# Designing a minibinder against dTDP-4-dehydrorhamnose 3,5-epimerase

The target is dTDP-4-dehydrorhamnose 3,5-epimerase.

Target sequence: MDAEHLDSTLSGAQKDEATVTSDGARVEARIEGVIVTAPINHVDHRGRVFEIYAGPSEQWVDPLVYCYAFTVRPNQIKGWGLHLHKEDRYTLITGELLTLLYDARADSPTHGVVQKVVLTGQGSRQLLIPRGVWHLNIALGDSEVHLINHPTAVYNHDAPDRYLLPLGAPEIPVDASVYWPRQSAHPPRT

Starting binder sequence: MKYKLTGEQMARFIEKLGAKLAEKFGDEMKKARFPESINDEKFMLSEEESAELARQVLQEDADQ

A model of the two together, with the target as the first chain:
């Protein structure tokens, strides 16, 4: 499929895909390279076990080189964040998280697309965020959300690959305030 | 006011953002300890400062 046919098809398909599919699932806009998935839970009477990273795969092409935990407290928002040279690879441990994604990449067939991803222990639990995609994390519910991130590069103190913008940044055309747990009359902290 | 930057405009904006962050916070950013730097909002431009960078990108296209 050449680029001209692909561009025409994507334009029409994006408009049509804003609706619910034939199986009743809501069709959400999807950003090229974003992966949303769930690990297999191994459950018995004592609890559950699931893998976070089990070696290179279609889900995790790059090796495990760095890993850390982070949290989002109730009524808190982390973002907007961007990485140019590494991908983020989230696994939800506890709680529920909304991630807003904005594709600002010039060379992306999904440039300008906003995607919403909900991570839960009962559904999608893992998220890959490609480099060049702005992201913002919102804790859902009343519990602190805990996550593991194993990005594709080690943190470099001499040249941090980390860009931050405030929640209301005018250059990101996303009204994130509609997703706060309650209507806010004040700017939320990022 | 929101700006709808094209992908090329956003790439130039991000380049300016990186330069401005290095100018304002460079020594402190290099000394910041992970994960403290992830939770430290002080390495962030204000909305007005980021808007100025976006306006510079738009002005560059108007000058062609």
């Amino acid at each position: 499929m050449d680029a001209e046919h692909l561009d025409s098809t994507l334009s029409g398909a994006q408009k049509d895909e804003a609706t619910v599919t034939s199986d009743g699932a809501r069709v959400e806009a999807r950003i090229e390279g974003v992966i949303v998935t769930a690990p297999i839970n191994h459950v018995d009477h004592r609890g559950r076990v699931f893998e976070i990273y089990a070696g290179p795969s279609e889900q995790w092409v790059d090796p495990l080189v760095y890993c850390y935990a982070f949290t989002v407290r109730p009524n808190q928002i982390k973002g907007w964040g961007l990485h140019l040279h590494k991908e983020d690879r989230y696994t939800l441990i506890t709680g529920e998280l909304l991630t807003l994604l904005y594709d600002a990449r010039a060379d992306s067939p999904t440039h300008g697309v906003v995607q919403k991803v909900v991570l839960t222990g009962q559904g999608s639990r893992q998220l890959l965020i490609p480099r060049g995609v702005w992201h913002l994390n919102i804790a859902l519910g009343d519990s602190e959300v805990h996550l593991i991130n194993h990005p594709t590069a080690v943190y470099n103190h001499d040249a941090p690959d980390r860009y931050l913008l405030p929640l209301g940044a005018p250059e990101i055309p996303v009204d994130a305030s509609v997703y706060w747990p309650r209507q806010s009359a004040h700017p939320p902290r990022t | 006011m929101k700006y709808k930057l094209t992908g090329e405009q956003m790439a130039r904006f991000i380049e300016k953002l990186g330069a401005k962050l290095a100018e304002k916070f460079g020594d402190e950013m290099k000394k910041a300890r992970f994960p403290e730097s992830i939770n430290d909002e002080k390495f962030m431009l204000s909305e007005e400062e980021s808007a100025e960078l976006a306006r510079q990108v738009l002005q560059e296209d108007a000058d062609q």

All structures and binding effects here are computed rather than measured, so they may be mistaken.

## The binder's central loop and N-terminus

The first mutant, R33P, is predicted to bind more tightly than the starting design. Binder position 33 lies in the loop between the two helices and only grazes the target's His157, whether it holds arginine or proline. Two hydrogen bonds actually disappear, from binder Ser37 to target Tyr155 and from the backbone of binder Ile38 to target Arg162. The contacts therefore don't explain the gain, though proline restricts the backbone and may settle the loop into a useful shape. This mutant becomes the parent sequence, on which further replacements are made.

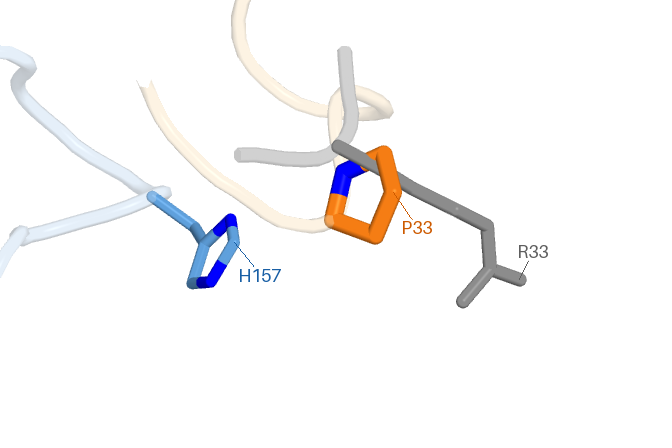
R33P near the target's His157, with the old side chain in gray, the new one in orange and target residues in blue. Here and below, any dashes link polar atoms that lie close in one sampled model; the text counts only contacts that most of the models share.

With M1E and Y3I together, the modelled interface improves. Both sit in the binder's N-terminal loop, beside the target's Pro170. Glu1 brushes that proline just as Met1 does, while Ile3 keeps the packing and the backbone-to-backbone hydrogen bond that Tyr3 makes with it. An aromatic ring is apparently unnecessary here, and a β-branched residue may suit an extended backbone, but the unchanged contacts cannot tell us which replacement helps. Both are carried forward.

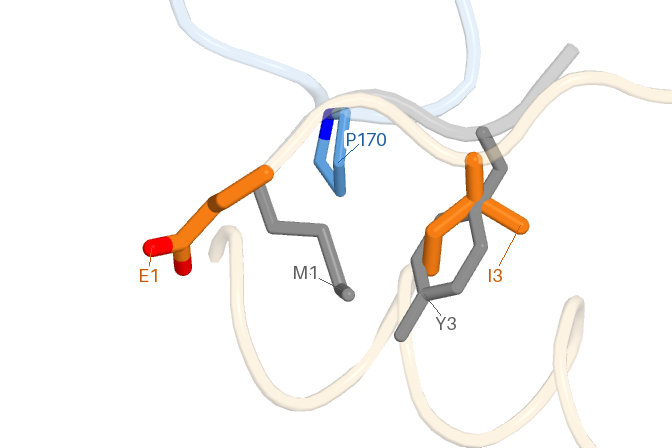
Y3I and M1E beside the target's Pro170.

## Along the target's Arg162 to Glu171 stretch

Combining L5Y with M44I gives a mutant that is far inferior by the score. Tyr5, in the binder's N-terminal loop, rests on target Glu171 as Leu5 does. Ile44, in the central loop, meets the same target residues as Met44: Leu164, Leu165 and Pro166. Since the partners stay the same, shape is a possible cause. Rigid, branched isoleucine may fit this hydrophobic patch less well than flexible methionine, or tyrosine may be too bulky at position 5. The parent sequence is kept.

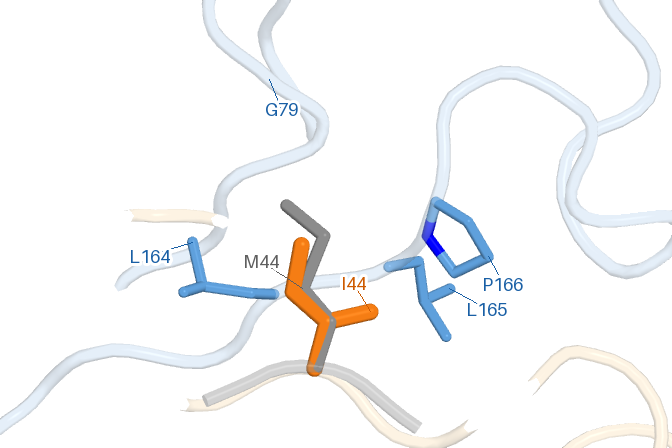
M44I with the target's Gly79, Leu164, Leu165 and Pro166.

The triple replacement A11E, L21R and E47P is predicted to be helpful. In the binder's helix 1, Leu21 only skims target Tyr163 and Leu164, whereas Arg21 lies against Leu164 and hydrogen-bonds to the backbone of Arg162. Arginine can do both because it has a long aliphatic stem and a polar tip. Glu11, in the same helix, adds a faint touch on target Ala106, where Ala11 has no stable contact.

At the start of helix 2, Pro47 keeps Glu47's packing on target Pro166 but gives up the contact and hydrogen bond with Gly168. Proline often suits the first turn of a helix, which may compensate. Hydrogen bonds from binder Lys2, Gly7 and Pro35 to target Val174, His111 and Arg162, respectively, are also lost. Arg21 offers the most visible explanation for the gain, but it is not tested alone. All three replacements join the parent sequence.

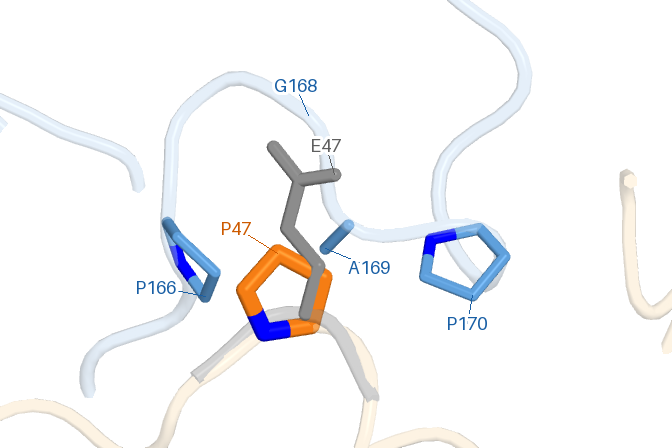
E47P beside the target's Pro166, Gly168, Ala169 and Pro170.

When E1W, R21M and L45W go in together, the modelled interface deteriorates sharply. Binder Met21 lies against target Tyr163 and Leu164, but cannot reproduce arginine's hydrogen bond to the Arg162 backbone. Trp1 still hardly reaches target Pro170, while Trp45, in the central loop, turns leucine's light touch on Pro166 into real packing. Elsewhere, binder Met29 gains contact with target Pro160, and binder Lys2 loses its hydrogen bond to the backbone of target Ile172. The added hydrophobic contact may not make up for the lost polar bonds, although the blame cannot be pinned on one replacement. None is retained.

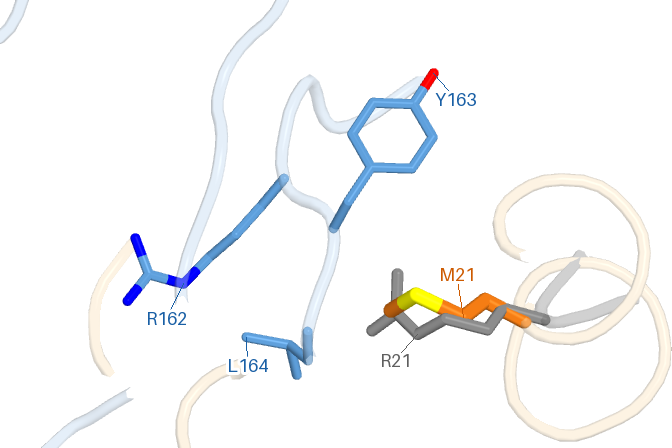
R21M against the target's Arg162, Tyr163 and Leu164.

## The rim near the target's Tyr155, His157 and Asp158

K30R paired with I38E is predicted to be harmless, with no clear benefit. Binder position 30, late in helix 1, only skirts target His157 and Asp158 with either basic side chain. Loop residue 38 packs on target Tyr68 and Arg162 in the starting design, but by now has no lasting contact as isoleucine or glutamate. With so little at stake at either site, the parent sequence stays.

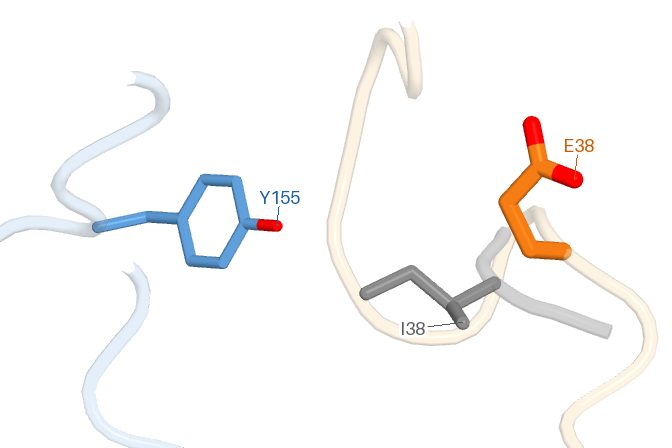
I38E near the target's Tyr155.

A mutant carrying K30R, N39D and A54S comes out level by the score. Arg30 remains peripheral, and binder loop position 39 stays clear of the target as either asparagine or aspartate. In helix 2, Ser54 keeps alanine's packing on target Glu171 and adds a hydrogen bond to it, while the backbone of binder Pro35 regains its bond to target Arg162. Exposed hydrogen bonds often gain little because they replace bonds to water, which may be the case here. These replacements are dropped.

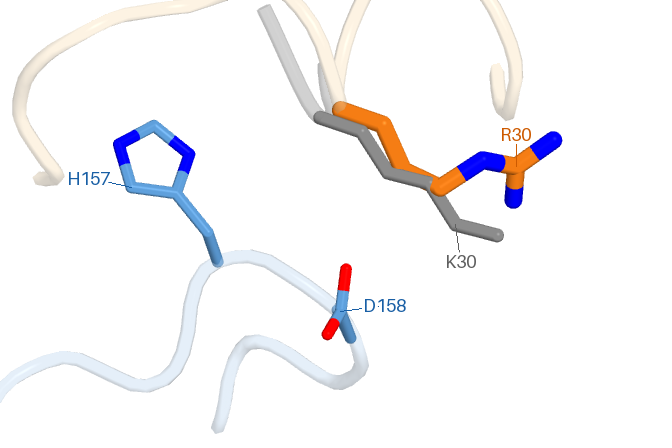
K30R beside the target's His157 and Asp158.

On its own, K30R leaves predicted binding essentially unchanged. Target Asp158 might look like a salt-bridge partner, but arginine, like lysine, makes only glancing contact with it and His157. The swap preserves the charge and creates no new interaction, so the binder keeps Lys30.

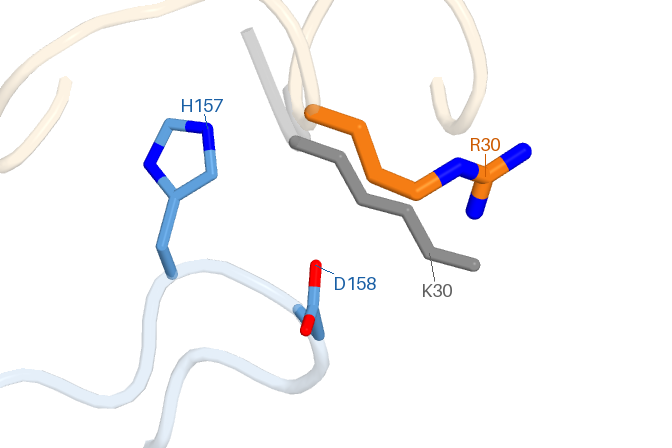
K30R with the target's His157 and Asp158.

I38E alone is also predicted to be neutral. Neither side chain holds a contact with the target, which probably explains why this binder loop position tolerates a switch from hydrophobic to charged. It also shows that the earlier K30R and I38E pair is not hiding two opposing effects. Ile38 stays.

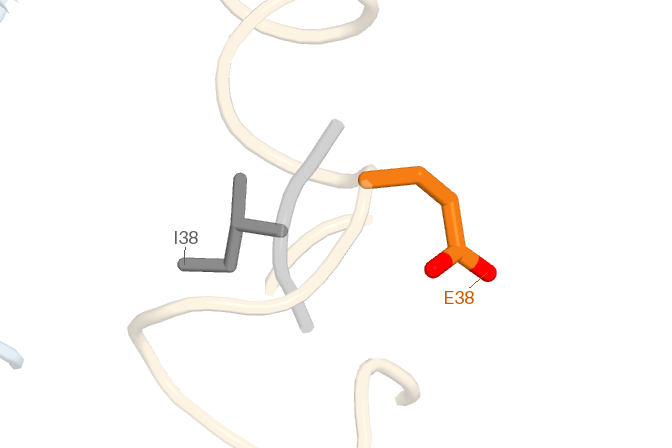
I38E, with the old binder laid onto the new pose and no target residue close enough to draw.

For K30R with Q64A, the modelled interface is about as good as before. Arg30 again only brushes target His157 and Asp158, and residue 64, the binder's C-terminus, has no stable target contact before or after. Trimming a side chain there would be expected to matter little, and the parent sequence is unchanged.

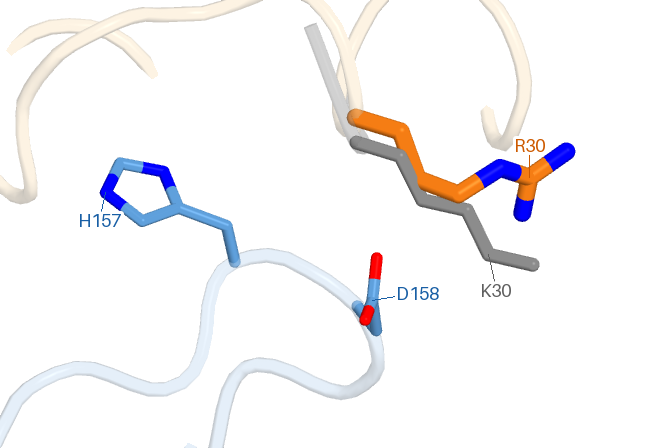
K30R next to the target's His157 and Asp158.

## Helix 1 and the central loop

The E11Y and E41L mutant is predicted to bind more weakly. In helix 1, Tyr11 presses on target Ala106, which Glu11 merely grazes, and neighboring binder Met10 picks up target Trp134. In the central loop, Glu41 rests on the target's C-terminal Thr190, whereas Leu41 rests on Arg189 instead. The extra packing does not account for a loss. One possibility is that glutamates suit these edge sites because target Arg105 and Arg189 are nearby, though neither forms a salt bridge with them. Both glutamates are kept.

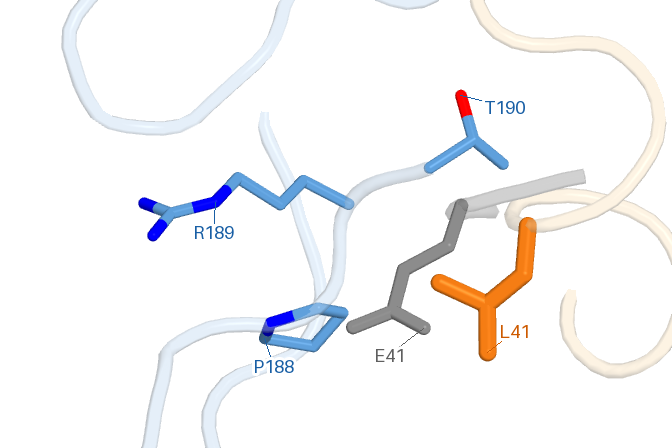
E41L beside the target's Pro188, Arg189 and Thr190.

T6V, F34G and F43R together are predicted to be very harmful. The mutant cannot be placed reliably on the target, so there are no new contacts to interpret. In the parent sequence, all three are binder loop residues with slight contacts: Thr6 with target His111, Phe34 with Tyr66, Tyr155 and His157, and Phe43 with Leu164. Their importance may instead be structural. Thr6 could cap helix 1, which valine cannot do, glycine could loosen the loop, and arginine could disrupt packing around position 43. The mutant is discarded with the cause unresolved.

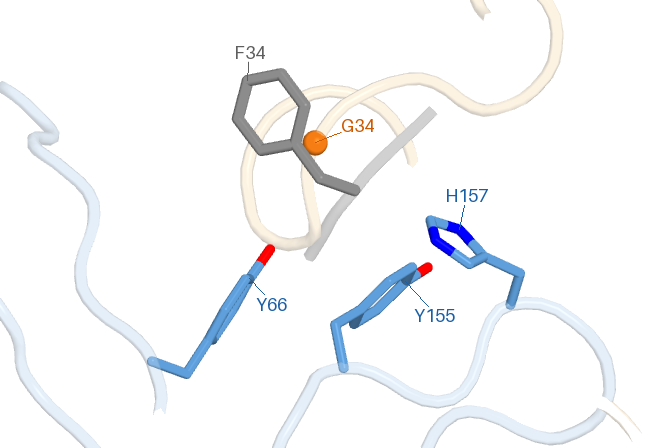
F34G near the target's Tyr66, Tyr155 and His157.

D27E is neither superior nor inferior by the score. This helix 1 position makes no steady contact with the target, and the replacement keeps its negative charge. Binder Arg21 loses its packing on target Leu164 without an evident penalty, suggesting that this contact is dispensable. Asp27 remains.

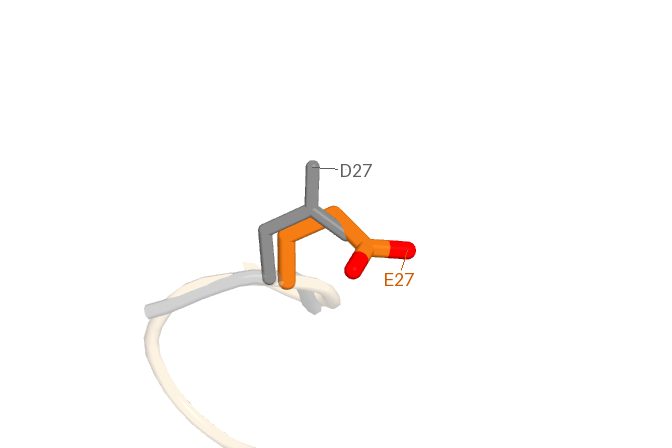
D27E, with no target residue near enough to be shown.

## Polar contacts with the target's Arg162, Glu171 and Tyr68

With R21Q, F34P and S50T, predicted binding holds about steady. Binder Gln21 keeps the hydrogen bond to the backbone of target Arg162 and trades packing on Leu164 for a bond to that residue's backbone. This suggests that hydrogen bonding matters more than positive charge at position 21. Pro34 still skims target Tyr66 and Tyr155 but no longer His157, so the phenylalanine ring does not seem essential in this combination. In helix 2, Thr50 preserves serine's hydrogen bond to target Glu171 and adds packing on Leu165. With no net gain, the parent sequence stands.

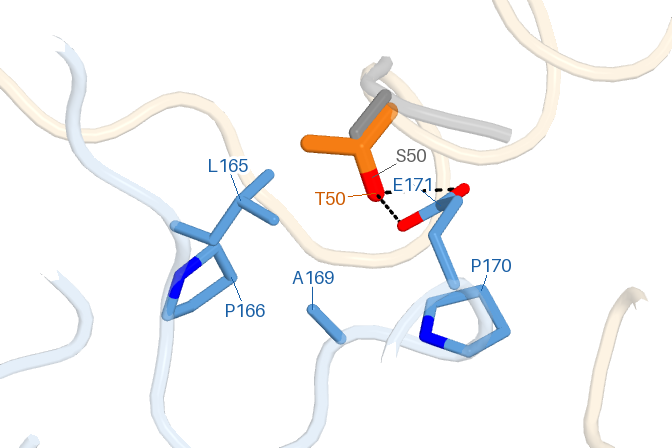
S50T among the target's Leu165, Pro166, Ala169, Pro170 and Glu171.

E36D makes no appreciable difference to the modelled interface. In the binder's central loop, Glu36 both hydrogen-bonds to and lies against target Tyr68. The shorter Asp36 keeps the hydrogen bond but moves its packing to target Arg162, with which it forms a salt bridge. Binder Lys2 also recovers its bond to the backbone of target Val174. These gains may simply offset the lost packing on the tyrosine ring, and Glu36 is retained.

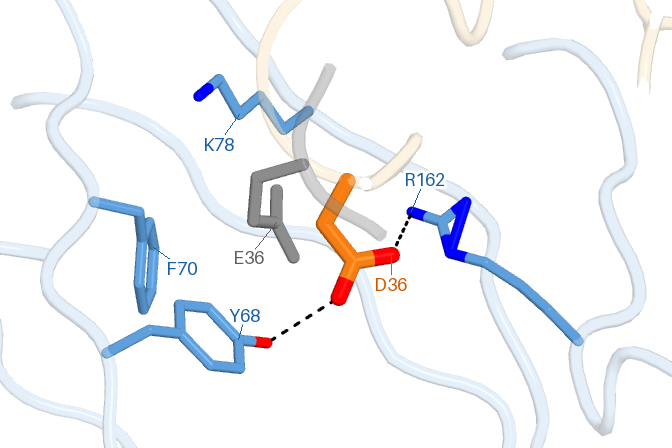
E36D with the target's Tyr68, Phe70, Lys78 and Arg162.

## The interface as a whole

The best design carries M1E, Y3I, A11E, L21R, R33P and E47P. It is far superior to the starting design by the score, and its interface is predicted with confidence.

Final binder sequence: EKIKLTGEQMERFIEKLGAKRAEKFGDEMKKAPFPESINDEKFMLSPEESAELARQVLQEDADQ

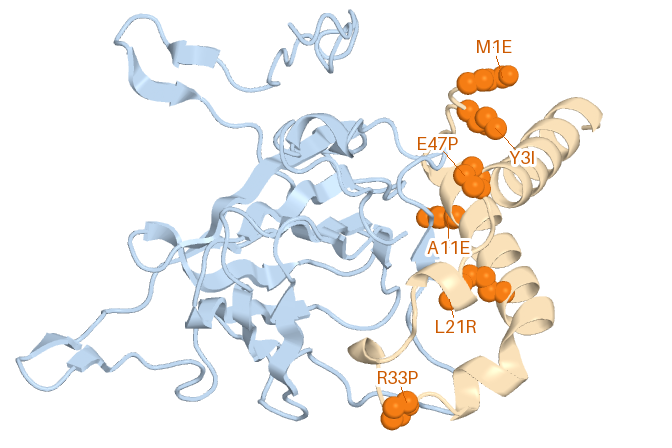
The final complex, with the target in pale blue, the binder in pale orange and side chains that differ from the start as orange spheres.

The predictions favor a hydrophobic center. Binder Met10 sits on target Ala104, while Phe13, Ile14 and Leu17 together cover Leu82, Leu84, Trp134, Tyr163 and Leu165. These four are never varied, so their role is inferred from the structure. Binder Met44 and Pro47 extend the patch over the target's Leu164 to Pro166.

Around that center, the models favor a long hydrogen-bond donor at binder position 21, arginine or glutamine, for the backbone of target Arg162. They pair acidic binder residues at 36 and 40 with target Tyr68 and Arg162, and a small hydroxyl side chain at 50 with Glu171. The binder's N-terminus holds on through Lys2's bond to the backbone of target Ile172 and Ile3's contacts with Pro170. Proline at binder position 33 is the only replacement predicted to help in isolation.

The predictions give little reason to tune binder positions 27, 30, 38, 39 or 64. With the caveat that these changes are only tested in groups, they argue against adding bulky hydrophobic residues at the rim, removing the donor at 21, putting isoleucine in place of Met44, or replacing Thr6, Phe34 and Phe43 together.